# Reshaping a minibinder against an archaeal DUF1858 protein

A phenylalanine, sitting one helical turn from a methionine, is the landmark of this site on a DUF1858 domain-containing protein from Archaea. Facing it is a helical minibinder of 77 residues.

Target sequence: MAEKINKGNKLNEVITKYPQTRDVFIKHGMPKYVSRLPSETLEFFCRMHRVNIEQLLDELNRAAGLAQDS

Starting binder: NEEEVQKYLIELAREIVEIVKKIIPIDTEEKEHKLAFEIYYIGRAIIDELLENGESLKEIKEKKEELLEKIKKKLAS

None of these binders has been made or assayed, so every structure and outcome is a prediction. Each step applies its substitutions to the parent sequence, meaning the best design so far, and is judged against it.

## Step 1: Y41→N, K74→N

Combining Y41→N in helix 2 with K74→N in helix 4 is predicted to diminish binding. An aromatic ring and a positive charge both give way to small amides. Neither design has a reliable placement on the target, so no particular contact can be blamed.

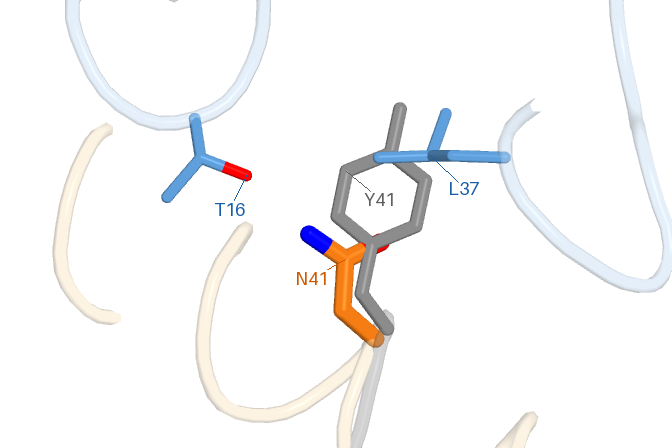
Y41→N near target T16 and L37, with the old binder overlaid on the new pose, the old side chain gray, the new one orange and target residues blue. Dashes in these pictures mark polar contacts in a single prediction; a bond that most other predictions lack is treated as absent in the text.

## Step 2: Q6→F, F37→W, E49→W

The trio Q6→F, F37→W and E49→W is inferior by the score. Large aromatics can bury plenty of surface, but adding this bulk to helices 1 and 2 leaves the binding geometry unresolved.

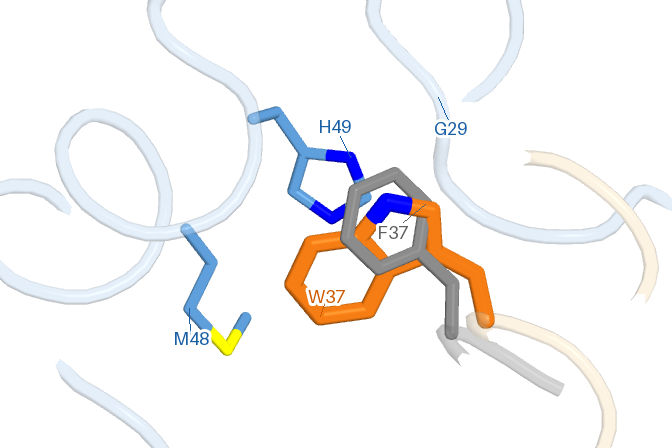
F37→W with target G29, M48 and H49.

## Step 3: R44→V, E49→K

With R44→V and E49→K, the modelled interaction gets weaker. Helix 2 loses a positive charge at one position and has a negative charge reversed at another. The docking remains too uncertain to say which matters.

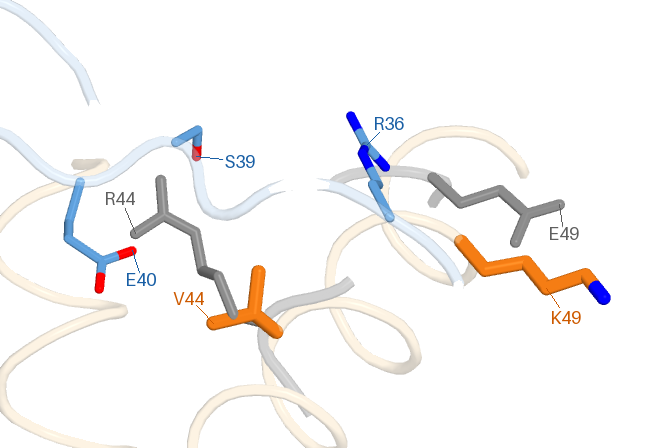
R44→V and E49→K with target R36, S39 and E40.

## Step 4: E2→V, H33→L, R44→L

Making E2→V, H33→L and R44→L together is computed to be unfavorable. Polar side chains near the N-terminus and on helix 2 turn hydrophobic, and the binder still finds no convincing seat.

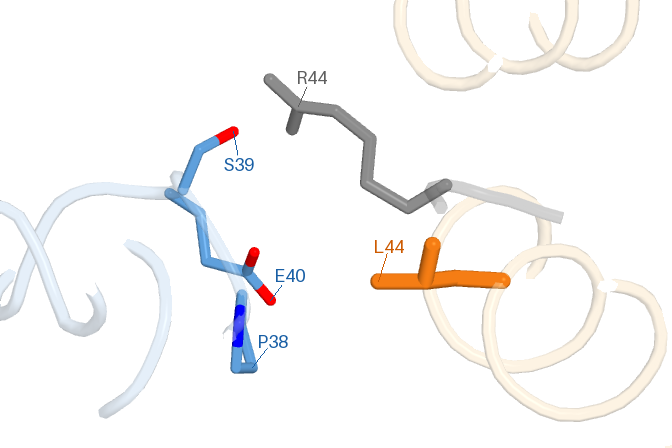
R44→L beside target P38, S39 and E40.

## Step 5: E2→M, R44→E, D48→H

The set E2→M, R44→E and D48→H is predicted to diminish binding. Two acids disappear and binder position 44 flips from positive to negative, with no trustworthy contacts to explain the result.

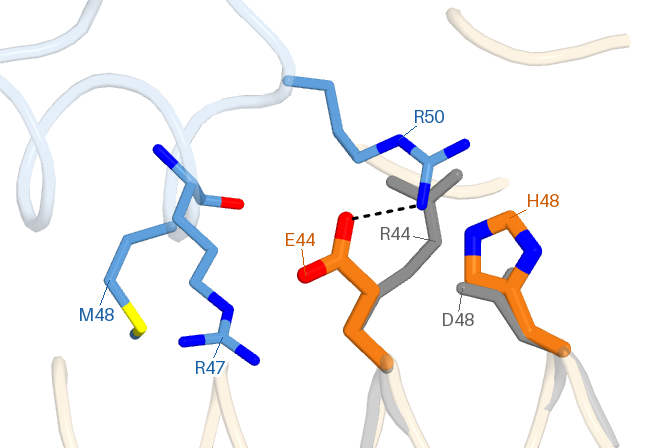
R44→E and D48→H near target R47, M48 and R50, with the old binder overlaid on the new pose.

## Step 6: A45→V, E52→R

Pairing A45→V with E52→R is inferior by the score. Helix 2 takes on a charge reversal and a branched residue less suited to helices than alanine. Either could cost something, but the model is too unsettled to tell.

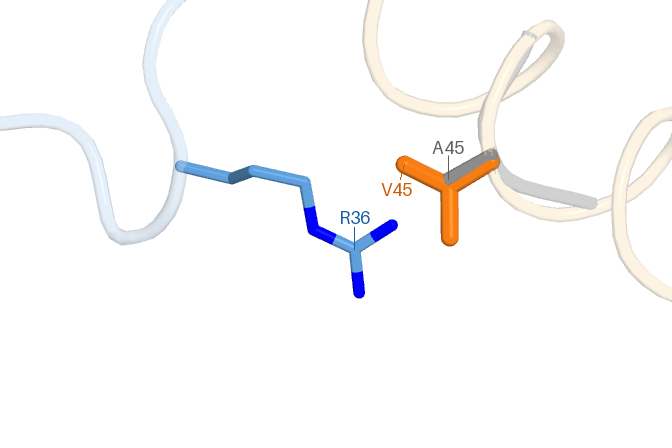
A45→V near target R36, with the old binder overlaid on the new pose.

## Step 7: R44→S, L50→K

After R44→S and L50→K, the modelled interaction weakens. One shortens a long basic side chain on helix 2, and the other puts a charge where a hydrophobic residue sat. How this variant meets the target is unclear.

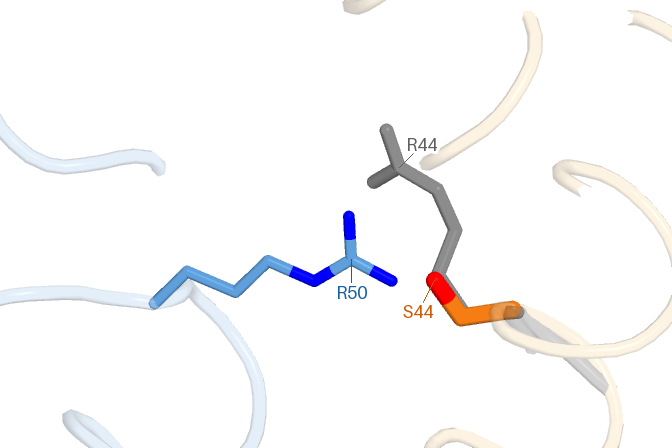
R44→S near target R50, with the old binder overlaid on the new pose.

## Step 8: E2→R, E49→Q

E2→R with E49→Q leaves predicted binding essentially unchanged. The binder becomes more positive without gaining a defined orientation, and the starting design remains the parent sequence.

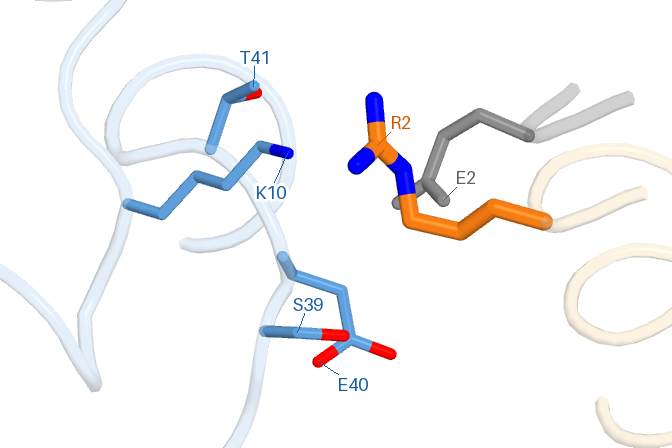
E2→R with target K10, S39, E40 and T41.

## Step 9: Y41→R, R44→V

The combination of Y41→R and R44→V is computed to be unfavorable. In effect, arginine moves back one turn of helix 2, the ring is lost and a valine fills the vacancy. There is no dependable interface to interpret.

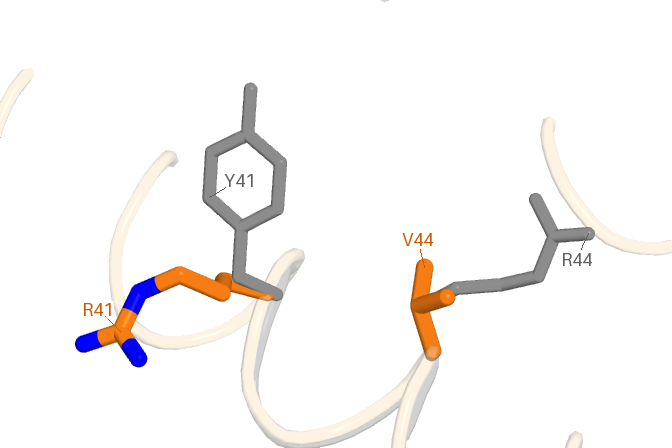
Y41→R and R44→V, with the old binder overlaid on the new pose and no target residue near enough to draw.

## Step 10: Q6→P, H33→R

Together, Q6→P and H33→R are predicted to boost binding greatly, and both enter the parent sequence. For the first time, the binder has a well-defined position. Its P6, in helix 1, rests against target E40 and F44. Proline often stacks well on aromatic rings and is better tolerated early in a helix than in the middle, which may help here.

On helix 2, binder R33 lies against target R50. That brings like charges close, although arginines can stack their flat guanidinium groups despite the repulsion. Since the substitutions arrive together, neither gets sole credit.

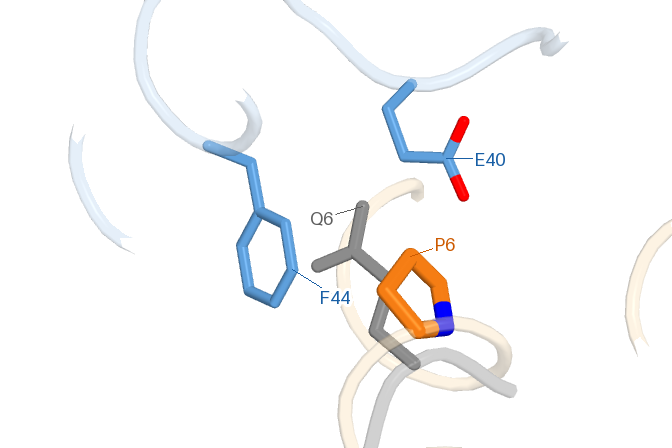
Q6→P with target E40 and F44.

## Step 11: N1→S, K7→N

The variant with N1→S and K7→N is superior by the score and becomes the parent sequence. Binder position 1 makes no lasting contact in either form, while position 7, in helix 1, touches target F44 as both lysine and asparagine. Removing a positive charge near the target's arginine-bearing helix might help, but the contacts show no clear cause.

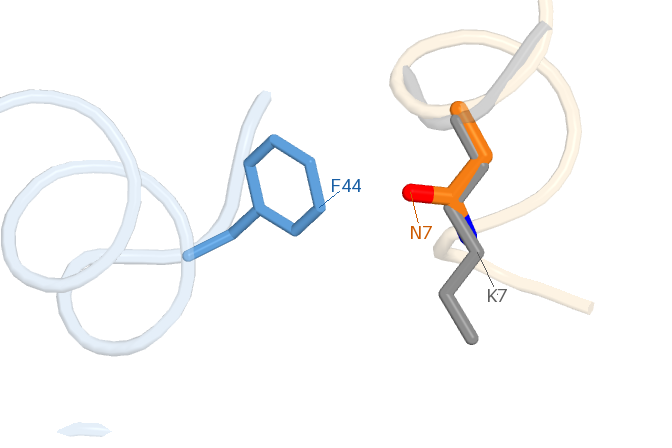
K7→N beside target F44.

## Step 12: I10→V, R14→K, I19→E

With I10→V, R14→K and I19→E, all in helix 1, the modelled interaction gets stronger, and all three carry forward. The smaller V10 keeps isoleucine's contact with target F44 but no longer reaches target M48. Binder positions 14 and 19 have no persistent contact before or after.

Elsewhere, binder E29 gains a salt bridge to target R50, and binder D48 stops touching target R36. This suggests a small shift of the interface, with the new ion pair a possible source of the gain.

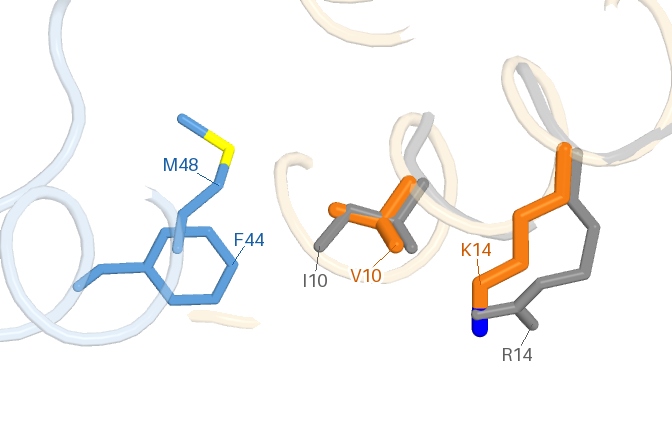
I10→V and R14→K with target F44 and M48.

## Step 13: E29→Y, R33→D, Y41→L

Introducing E29→Y, R33→D and Y41→L is predicted to diminish binding sharply, and the binder loses its defined placement. In the parent sequence, Y41 nestles among target M30, P31, P38, M48 and H49 and hydrogen bonds to that histidine. Leucine has neither the reach nor the hydroxyl.

Both binder partners of target R50 also change. Aspartate at 33 looks like a sensible answer to a nearby arginine, but it does not rescue a combination that removes the E29 salt bridge and the Y41 ring.

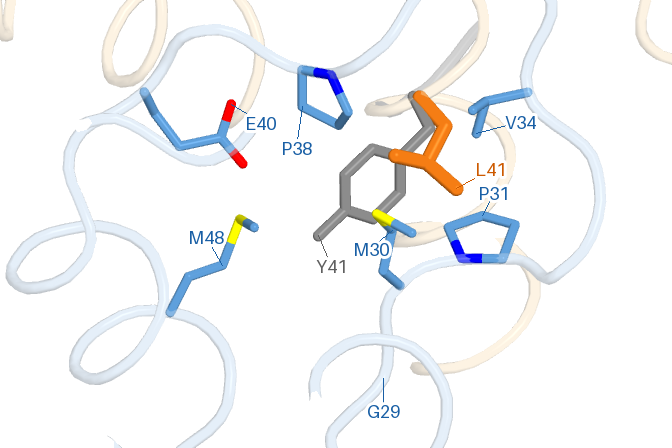
Y41→L overlaid on the earlier design's pose, among target G29, M30, P31, V34, P38, E40 and M48.

## Step 14: F37→R, Y40→T, D48→P

F37→R, Y40→T and D48→P are computed to be highly unfavorable as a group, leaving no reliable docking. Beforehand, binder F37 covers target M48 and H49, binder Y40 leans on target M48 and E40 while hydrogen bonding to the latter, and binder D48 hydrogen bonds to target S39. Stripping two rings from around the methionine probably hurts, and a proline well inside helix 2 may distort it too.

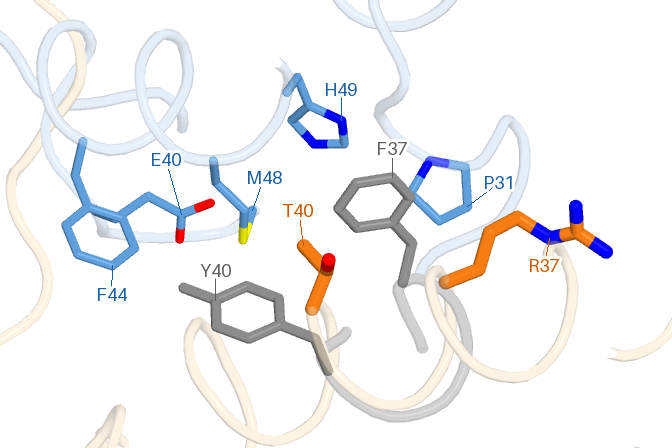
Y40→T and F37→R overlaid on the earlier design's pose, with target P31, E40, F44, M48 and H49.

## Step 15: E29→W, F37→G

The pair E29→W and F37→G is far inferior by the score. Binder W29 still touches target R50 but cannot form glutamate's salt bridge. Glycine at 37 gives up the packing against target M48 and H49 and may also loosen helix 2. Both losses plausibly contribute.

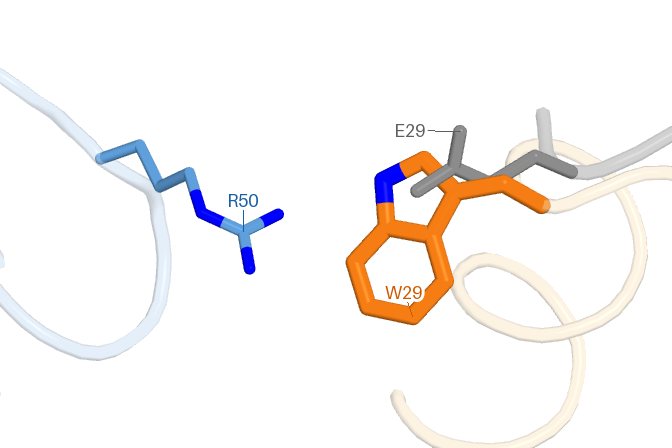
E29→W beside target R50.

## Step 16: Y41→W, E52→G

With Y41→W and E52→G, the modelled interaction gets much weaker and its geometry becomes uncertain. Tryptophan is still aromatic, but it may fit the tyrosine's niche poorly or miss the hydrogen bond to target H49. The glycine also removes binder E52's salt bridge to target R36, so ring size is only one suspect.

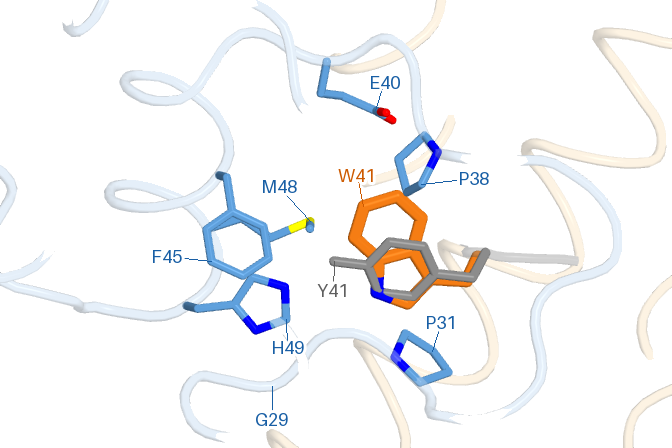
Y41→W with target G29, P31, P38, E40, F45, M48 and H49.

## Step 17: E3→D, E29→D, Y40→E

Applying E3→D, E29→D and Y40→E is predicted to diminish binding severely, with no credible placement remaining. In the parent sequence, E3 touches target F44 and pairs with target R47, while E29 pairs with target R50. Aspartate keeps the charge but is a carbon shorter and may not reach. At binder position 40, an acid replaces the ring that hydrogen bonds to target E40, inviting repulsion.

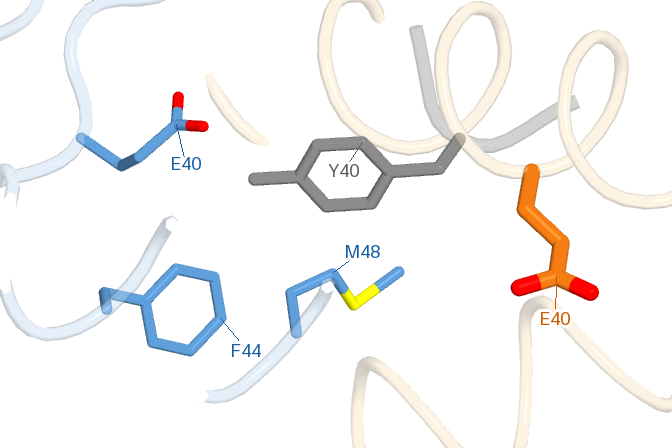
Binder Y40→E with target E40, F44 and M48.

## Step 18: L9→G, I24→V, A36→G

The set L9→G, I24→V and A36→G is computed to be favorable and is kept. These positions, in helix 1, a loop and helix 2 respectively, make no sustained target contact before or after.

The differences appear elsewhere. Binder Y41 now reaches target V34, and binder R44 settles against target P38. Meanwhile, binder E2 loses a salt bridge to target K10, and binder R44 and D48 lose hydrogen bonds to target S39. Smaller side chains may let the helices reseat, but that is an inference, and glycine usually costs helix stability.

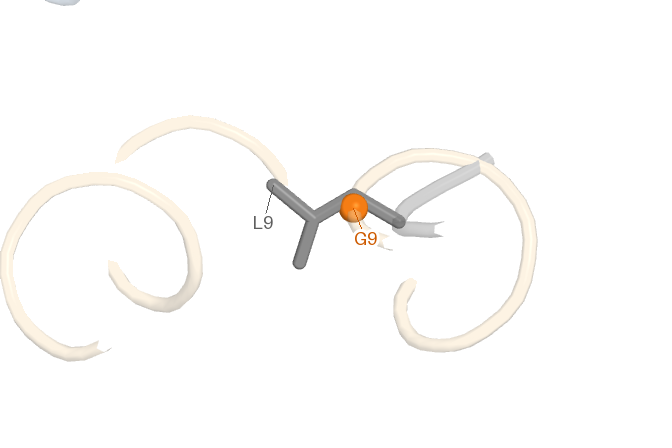
L9→G, with no target residue near enough to draw.

## The resulting design and what the target favors

The design from step 18 is the best overall, far superior to the start by the score and with a confidently predicted interface. It carries N1→S, Q6→P, K7→N, L9→G, I10→V, R14→K, I19→E, I24→V, H33→R and A36→G.

Final binder: SEEEVPNYGVELAKEIVEEVKKIVPIDTEEKERKLGFEIYYIGRAIIDELLENGESLKEIKEKKEELLEKIKKKLAS

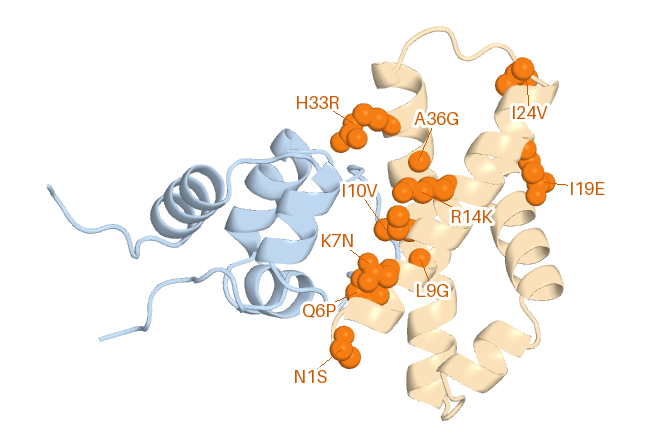
The whole final complex, with the target pale blue, the binder pale orange and side chains that differ from the start as orange spheres.

The predictions favor an aromatic cluster on helix 2, with binder F37, Y40 and Y41 surrounding target M48. Tyrosine appears to suit positions 40 and 41 because it combines packing with hydrogen bonds, to target E40 and H49 respectively. On helix 1, the compact nonpolar side chains of P6 and V10 meet target F44.

Around that core, the models favor long, mostly complementary charged side chains. Binder E3, E29 and E52 pair with target R47, R50 and R36, and binder R44 pairs with target E40. The small binder A45 also rests on target R36. Binder R33 is the exception to charge matching, lying against target R50 while hydrogen bonding to the backbone of target M48.

The predictions disfavor combinations that shrink, enlarge or charge the aromatic cluster, replace binder R44, or remove or shorten the bridging glutamates. Every substitution here comes with others, so these preferences apply more firmly to the overall pattern than to any single residue.